# Reading an antibody interface on a copper-pump domain

The target is a copper-transporting P-type ATPase, a membrane pump that moves copper ions; the sequence shown may be one domain of it. The binder is an antibody Fv, with a heavy chain (H:) and a light chain (L:), each numbered sequentially from its first residue.

Target sequence: MYTILMKHIDPVCGMVVKEETAKGTYEYKGTTYYFCSESCLNAFKADPEKYLKEGPMGHMPQEEK

Starting design: VH: QVQLVQSGAEVKKPGSSVKVSCKASGGSVDDFGVSWVRQAPGQGLEWMGWIVAAFDIINYAQKFQGRVIITADESSNTAYMELNSLKSEDTAVYYCAKNTLFYDPSSREIYATQFEIWGQGTMVTVSS VL: DIVLTQTPLSLPVSLGDQASISCRSSQSLVDSYGRTFLHWYLQKPGQSPKLLIYKVSNRASGVPDRFSGSGSGTDFTLKISRVEAEDLGVYFCSQSLLDTNPTFGAGTKLELK

Computed backbone of the complex, before any changes:
Amino acid sequence: MYTILMKHIDPVCGMVVKEETAKGTYEYKGTTYYFCSESCLNAFKADPEKYLKEGPMGHMPQEEK
Amino acid sequence: QVQLVQSGAEVKKPGSSVKVSCKASGGSVDDFGVSWVRQAPGQGLEWMGWIVAAFDIINYAQKFQGRVIITADESSNTAYMELNSLKSEDTAVYYCAKNTLFYDPSSREIYATQFEIWGQGTMVTVSS
Amino acid sequence: DIVLTQTPLSLPVSLGDQASISCRSSQSLVDSYGRTFLHWYLQKPGQSPKLLIYKVSNRASGVPDRFSGSGSGTDFTLKISRVEAEDLGVYFCSQSLLDTNPTFGAGTKLELK
């Protein structure tokens, strides 16, 4: 029970994130979101409604060089 | 990047069972959903069921309910699909595939979305 | 189960042609939040399927921009602006609408004339 409560789904990449190994969190409209990477965190912070509305990408975002 | 490598081809007799393995690398099977999809020769794709090991979620398509068992083993980083009571119409290539997961707060459910990464497939031939 | 009907089932082309493949769903693939769960996969001969387009119009990683997806509700289209030899194979549409089992279209074989 507690192990399940300490696991989340990264709203950007759609992968499981454990609270103890999450690379970041972000509160948006009263909900705390957990992220597997800084790139997922930054992508969500830049446009939370994109991922909440459209669903996850299926991979970590990467910036163009 | 996650890769999925499946066990080798199998030839089976009717009434027997087959267990196909799907070993992940570049990620843990606890981090995503694993679906099983089959393709009979010259035919389309048919979803059989999936597992989300992190949340103890296992669901089967109604057609396979009672014949299919999907499991995952974190220590070997491998998912398995076992199909029992084999018939000739079960002759197919069996794929495992990584699902992207979506948590819907309104239903409080976890759903599979697109099939992001596919294994190479395992041919299972059922013949007498 | 949601039925996906692809047309045509076979699409003969010359290299450099534009190609267009249709997928029609037996019910709307839009959820209550306006999300549309229609995806496209390419299966080359002797290979497993690969994700091409997700959620109607988003290209998967490494997919060239000559591929584009469009559509809404029940009618969806995959377009290839200039067919290359590496694009030959069978294209499947697939749906993953929440609360349903995933289903696939029967496939469209893109092949040389």

The structures and outcomes here are computed, not measured: each verdict comes from a structure prediction model's interface score, and no assay has tested it. Each variant is compared with the current lead, which at first is the starting design.

## CDR-H2 and CDR-H3 near the first strand

Problem: The target's first strand offers greasy side chains between polar ones. Can larger or more flexible hydrophobic groups use them, with the mutations H:D56W in CDR-H2 and H:Y103M in CDR-H3?

Solution: With H:D56W and H:Y103M together, predicted binding is unchanged, and the current lead stays. H:D56 has no steady target contact, whereas W56 reaches target T3 and I4. M103 keeps Y103's contact with target I9. Contacts lost elsewhere, including that of H:I110 with I9, may offset the gain.

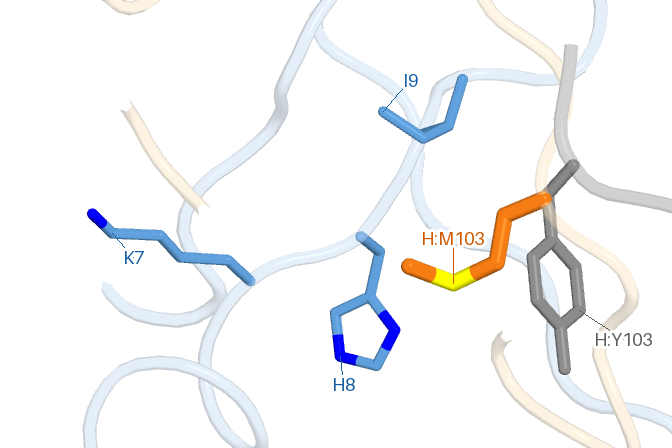
Close-up of H:Y103M, with the old side chain gray, the new one orange and target residues K7, H8 and I9 blue. Here and below, any dashes link polar atoms that lie close in one sampled model; only those that persist from model to model count as bonds in the text.

Problem: A tyrosine beside an isoleucine brings both a ring and a hydroxyl. Does the hydroxyl matter at H:103, in the mutation H:Y103F?

Solution: H:Y103F is predicted to be harmless but no better, so it is not carried forward. Tyrosine and phenylalanine both rest against target I9. The hydroxyl probably contributes little here, since the ring alone keeps the same contact.

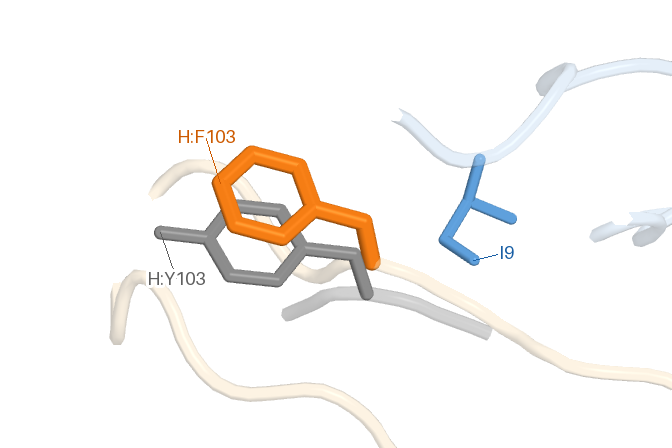
Close-up of H:Y103F beside target I9.

Problem: An acidic side chain near a partly greasy strand could be a burden. Does removing its charge help, through H:D56N in CDR-H2?

Solution: H:D56N leaves predicted binding unchanged, and the current lead stands. Neither aspartate nor asparagine makes a steady contact with the target, so the charge at this position likely has little to act on.

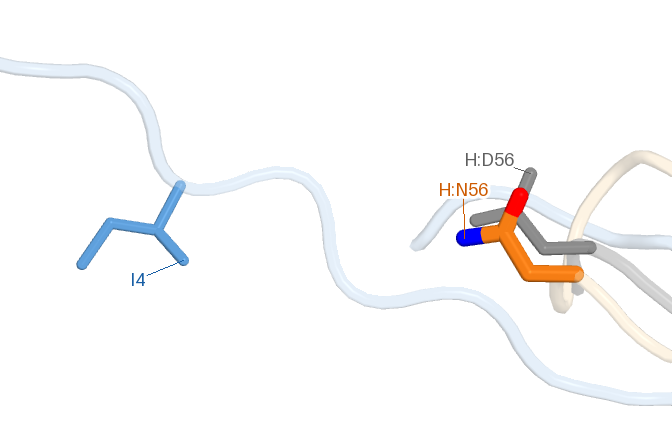
Close-up of H:D56N, with target I4 drawn.

## CDR-H1, CDR-L1 and position H:103

Problem: Where a loop pairs with a strand through its backbone, the side chain may be replaceable; near a helix end, a charged side chain may matter more. What do H:D31T in CDR-H1 and L:R35Q in CDR-L1 do together?

Solution: The pair H:D31T and L:R35Q scores level with the current lead and is set aside. T31 keeps the backbone-to-backbone hydrogen bond with target V16. Q35 still touches target K53 and E54, but its side chain now bonds to the backbone of G55 instead of L52, while L:K55 loses its own bond to G55. One polar group seems able to stand in for another.

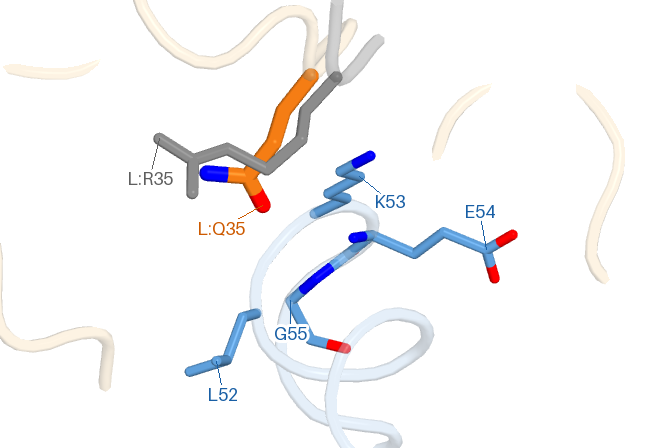
Close-up of L:R35Q, with target L52, K53, E54 and G55.

Problem: Target M15 and V16 are hydrophobic. Would a greasy side chain in CDR-H1 suit them better than an acid, as in H:D31I?

Solution: H:D31I is neither superior nor inferior by the score, and the current lead is kept. I31 retains the backbone pairing with target V16 but adds no side-chain contact there. L:S61 gains target H59, and L:K55 loses a hydrogen bond to G55. The shared backbone bond may explain why the side chain matters so little here.

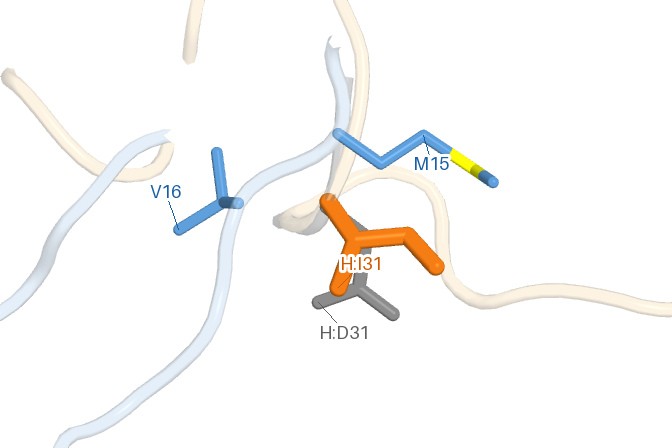
Close-up of H:D31I, with target M15 and V16.

Problem: Target I9 has neighbours, T31 and Y33, on another strand. Can a wider aromatic at H:103 span them, in the mutation H:Y103W?

Solution: H:Y103W is predicted to strengthen binding, and it becomes the current lead. Y103 touches only target I9; W103 touches I9, T31 and Y33. H:F55 also gains target H8, and L:Y33 gains target L52 and K53. This is a lone mutation, so the improvement belongs to it, and tryptophan's larger aromatic surface is the likely reason.

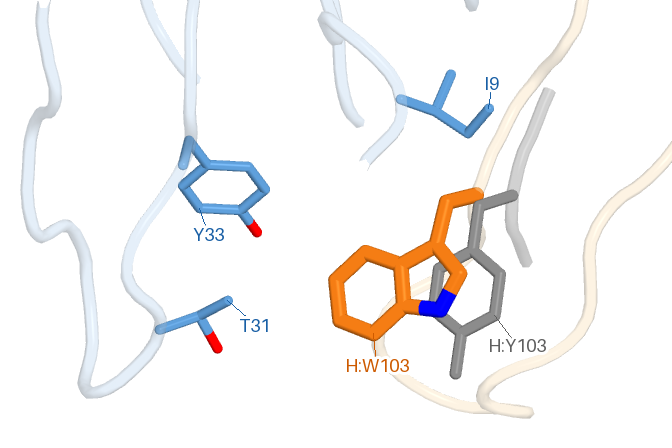
Close-up of H:Y103W, with target I9, T31 and Y33.

Problem: The helix end near L:35 carries both a lysine and a glutamate. Can that site accept an acid in place of a base, when H:D31I and L:R35E are made together?

Solution: H:D31I with L:R35E is predicted to be strongly harmful, and the current lead remains. The model finds no placement it trusts, so the new contacts cannot be read. In the current lead, R35 bonds to the backbone of target L52 and lies against K53 and E54. H:D31I alone was neutral in the earlier lead, so suspicion falls on E35, whose negative charge may clash with target E54; the pairing leaves this unproven.

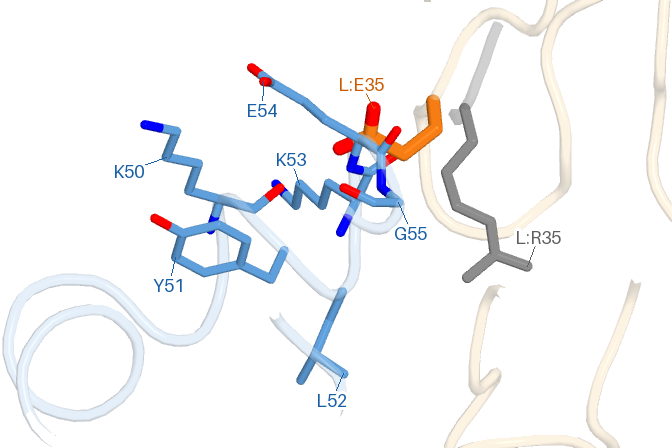
Close-up of L:R35E laid onto the earlier design's pose, with target K50, Y51, L52, K53, E54 and G55.

## The middle of CDR-H3 and its light-chain neighbours

Problem: One loop residue must fill a greasy spot while another reaches for exposed backbone. How much side-chain length does each need, given H:L101V in CDR-H3 and L:K55N in CDR-L2?

Solution: With H:L101V and L:K55N, predicted binding is reduced, so neither is kept. V101 preserves both the contact with target I9 and the backbone bond to G14. N55 bonds only to the backbone of target E54, where K55 also reached G55 and P56. The shorter side chain probably covers less, though the pair does not isolate its effect.

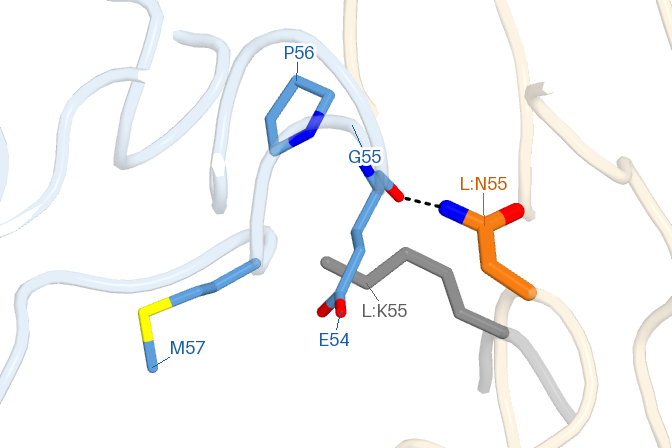
Close-up of L:K55N, with target E54, G55, P56 and M57.

Problem: Can polar groups replace greasy and aromatic ones at two contact sites, through H:L101N in CDR-H3 and L:Y33D in CDR-L1?

Solution: H:L101N plus L:Y33D is inferior by the score, and the current lead holds. N101 still touches target I9, but a side-chain hydrogen bond to the backbone of G14 replaces the backbone-to-backbone one. D33 loses target L52 and keeps only a faint touch on K53. Polar side chains seem a poor exchange for hydrophobic surface, but the two effects cannot be separated.

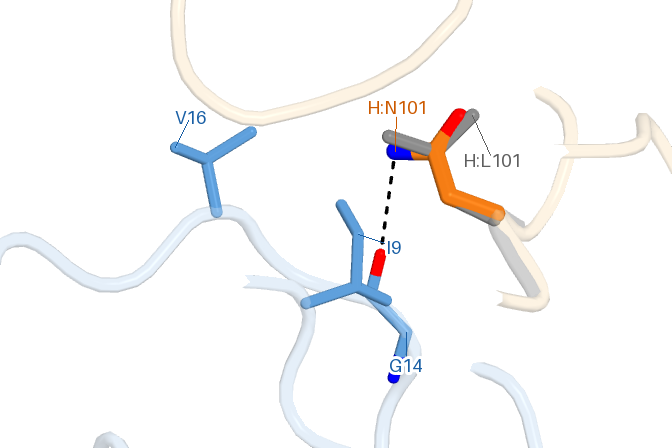
Close-up of H:L101N, with target I9, G14 and V16.

Problem: CDR-H1 already pairs with a strand by its backbone. Can a long basic side chain add to that, in H:D31R, while H:E116D shortens an acid in CDR-H3?

Solution: H:D31R and H:E116D together are predicted to be helpful, and both enter the current lead. R31 keeps the backbone pairing with target V16, adds a side-chain hydrogen bond to V16's backbone and covers M15. D116 has only a slight touch on target G58, which E116 contacted more fully. Arginine's length and polarity are the likelier source of the gain, but no variant isolates it.

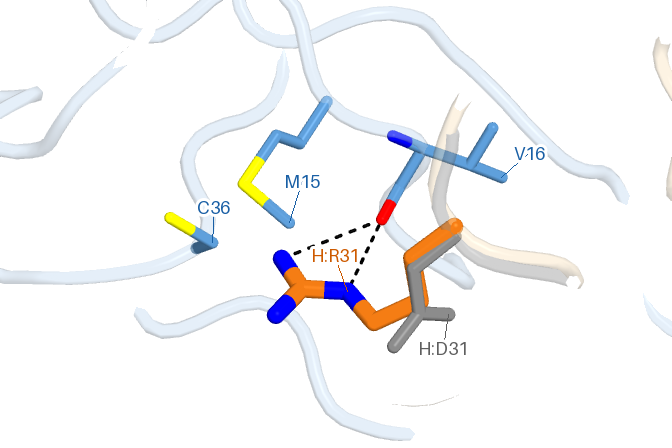
Close-up of H:D31R, with target M15, V16 and C36.

Problem: A lysine can lay its chain on a methionine and still offer a polar end. Can a tyrosine do both jobs, in H:K98Y, made alongside L:S61N in CDR-L2?

Solution: H:K98Y with L:S61N is predicted to weaken binding, so the current lead is unaltered. Y98 keeps the side-chain hydrogen bond to the backbone of target G58 but loses M15. N61 gains a firmer contact with target H59, and H:T100 gains G14. The lost contact with M15 may outweigh these gains.

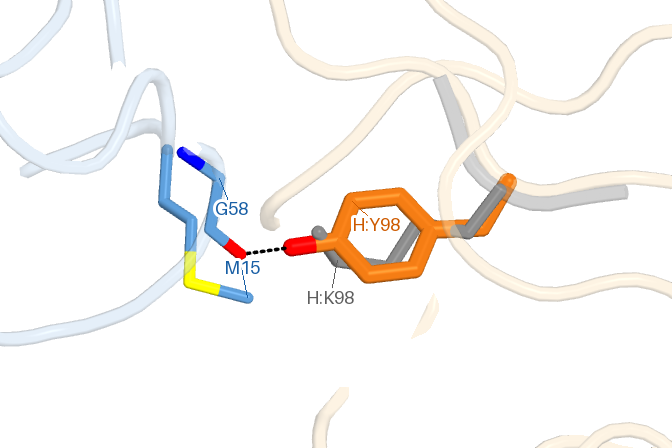
Close-up of H:K98Y, with target M15 and G58.

Problem: How much bulk fits where CDR-H3 meets target I9 and G14? The mutations H:L101W and H:I110L probe this together.

Solution: H:L101W and H:I110L make predicted binding far worse, and neither is adopted. L101 and I110 both touch target I9, and L101 also pairs with the backbone of G14. The variant yields no dependable placement to compare. Tryptophan's size is a plausible cause, but H:I110L cannot be excluded.

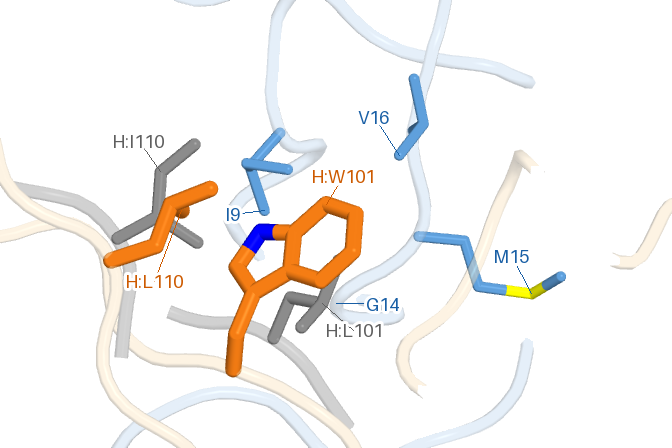
Close-up of H:L101W and H:I110L laid onto the earlier design's pose, with target I9, G14, M15 and V16.

## CDR-L1 and the CDR-H3 tip

Problem: Some loop residues never meet the target. Does the aromatic ring of one matter, as tested by L:F37L in CDR-L1?

Solution: L:F37L reduces predicted binding, and phenylalanine stays. Neither side chain has a steady target contact, and L:R35 even gains target E54, so the contacts do not explain the loss. An indirect role within the antibody is possible.

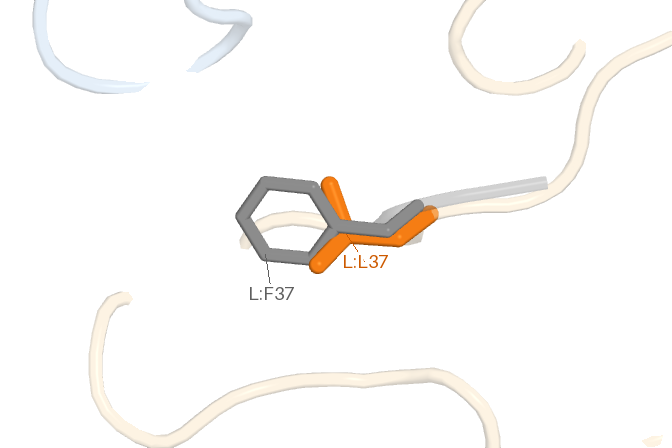
Close-up of L:F37L, where no target residue is close enough to be drawn.

Problem: If the backbone at H:101 pairs with the target, is a side chain needed at all? H:L101G removes it.

Solution: H:L101G is predicted to be severely harmful, and the current lead keeps its leucine. L101 touches target I9 and pairs with the backbone of G14; for G101 the model offers no reliable placement. As a single mutation, this points to the side chain itself, probably through its hydrophobic surface.

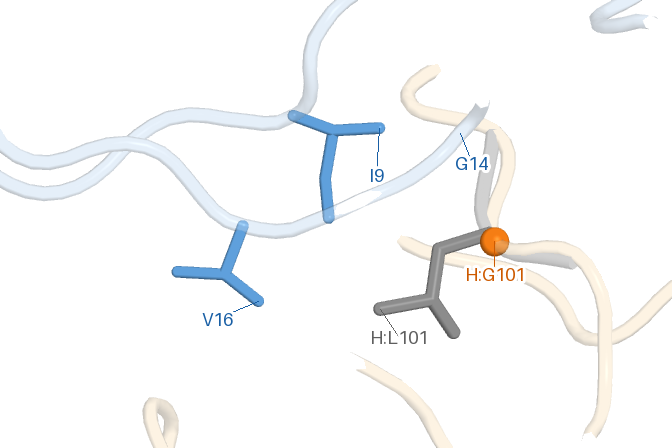
Close-up of H:L101G, with target I9, G14 and V16.

Problem: A proline beside a glycine gives a loop tip a small, fairly greasy surface. Does it need an aromatic ring? H:F102L tests this in CDR-H3, with H:A53S in CDR-H2.

Solution: H:A53S and H:F102L together are superior by the score and join the current lead. L102 keeps target P56 but gives up G55, while neither A53 nor S53 touches the target steadily. The contacts therefore do not account for the improvement, and credit stays shared.

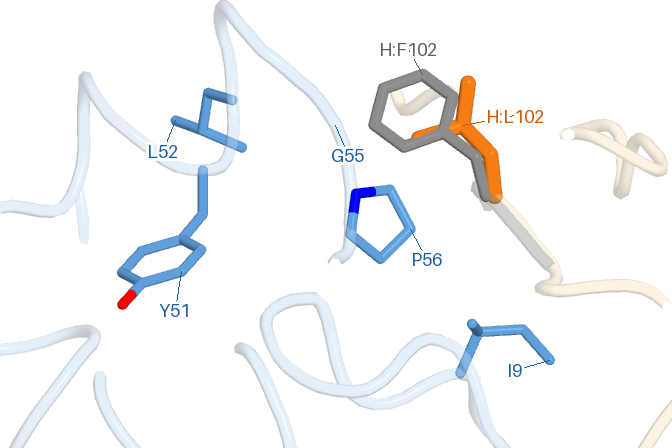
Close-up of H:F102L, with target I9, Y51, L52, G55 and P56.

## CDR-H1 and CDR-H3 together

Problem: Can an aromatic replace the base in CDR-H1 while a larger ring meets target I9? The mutations are H:R31Y and H:I110F.

Solution: H:R31Y with H:I110F is predicted to weaken binding greatly, so R31 and I110 remain. Y31 keeps the backbone pairing with target V16 and touches its side chain, but loses M15 and arginine's side-chain hydrogen bond. F110 only grazes target I9. A new salt bridge from H:D30 to target K18 does not compensate. The poorer contacts at both positions fit the loss, without dividing the blame.

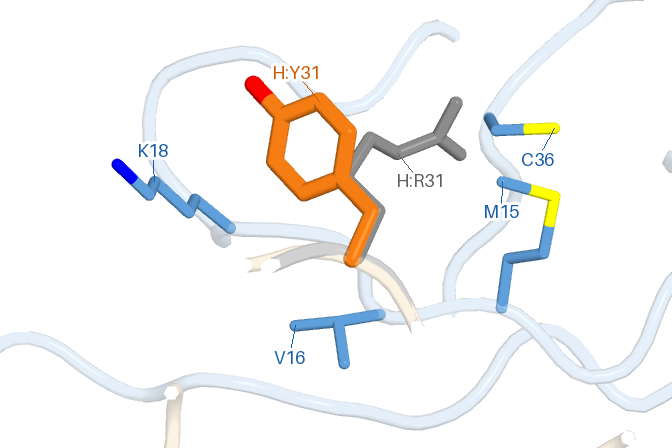
Close-up of H:R31Y, with target M15, V16, K18 and C36.

Problem: Does a greasier side chain at the loop tip allow a smaller aromatic further along? H:T100I and H:W103Y are made together.

Solution: H:T100I plus H:W103Y is far inferior by the score, and the current lead stays. I100 keeps target P56 and G58. Y103 keeps I9 but loses T31, and H:K98 loses its hydrogen bond to the backbone of G58. The smaller aromatic surface at H:103 probably contributes, in line with the earlier gain from tryptophan, though H:T100I may also matter.

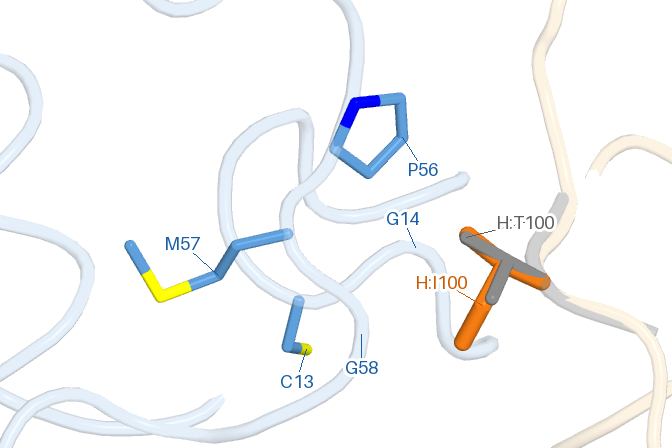
Close-up of H:T100I, with target C13, G14, P56, M57 and G58.

Problem: At the interface margin, do a longer greasy side chain and a new acid change anything? H:V52L in CDR-H2 and H:P105E in CDR-H3 ask this.

Solution: H:V52L and H:P105E leave predicted binding unchanged, so neither is taken up. L52 gains a faint touch on target V16, while E105 loses P105's faint touch on T31 and Y33. Contacts from H:F55, H:W103 and H:Q114 also disappear, and the contact list does not show why the score holds steady.

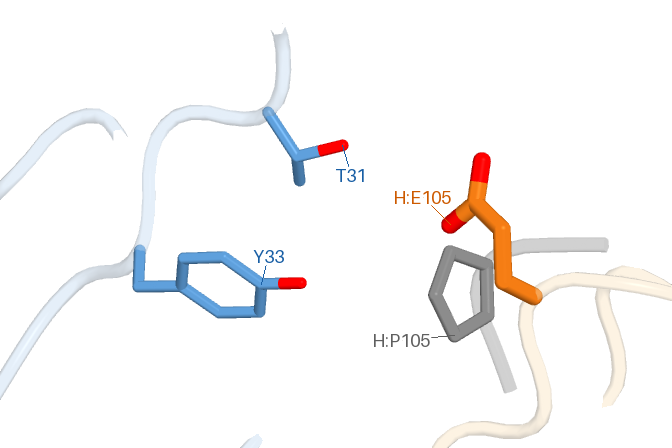
Close-up of H:P105E, with target T31 and Y33.

The overall best design is therefore the lead carrying H:Y103W, H:D31R, H:E116D, H:A53S and H:F102L. It is predicted to bind far better than the starting design, with moderate confidence in the modelled interface.

Final design: VH: QVQLVQSGAEVKKPGSSVKVSCKASGGSVDRFGVSWVRQAPGQGLEWMGWIVSAFDIINYAQKFQGRVIITADESSNTAYMELNSLKSEDTAVYYCAKNTLLWDPSSREIYATQFDIWGQGTMVTVSS VL: DIVLTQTPLSLPVSLGDQASISCRSSQSLVDSYGRTFLHWYLQKPGQSPKLLIYKVSNRASGVPDRFSGSGSGTDFTLKISRVEAEDLGVYFCSQSLLDTNPTFGAGTKLELK

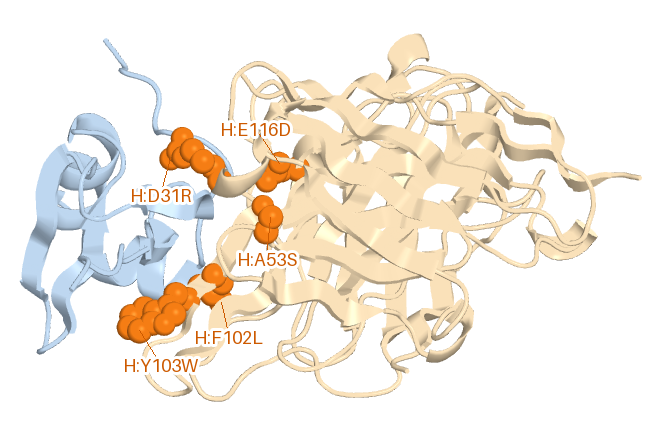
The whole final complex, target pale blue and binder pale orange, with the side chains that differ from the start as orange spheres.

## What this target wants from a binder

The predictions favor a hydrophobic core on target I9. At H:103, tryptophan is preferred; tyrosine and phenylalanine scored alike, as did methionine in a paired variant. Leucine is the best choice seen at H:101: glycine alone was severely harmful, while valine, asparagine and tryptophan each came with a loss in paired variants. Isoleucine at H:110 is the cautious choice, since both replacements arrived in poor pairs.

Around target M15 and V16, the predictions favor a long basic side chain at H:31, although arginine's gain was shared with H:E116D. Lysine at H:98 seems worth keeping for its reach to M15 and the backbone of G58.

Along target L52 to P56, the light chain does best with polar or basic reach: arginine at L:35, where glutamine was tolerated and glutamate is suspect, and lysine at L:55. Leucine at H:102 suits P56, with its credit shared. L:F37 deserves protection despite making no contact.

The main things to avoid are losing the side chain at H:101, shrinking the aromatic at H:103 and placing an acid at L:35, the last with some doubt. H:56 appears permissive, so changes there are predicted to matter little.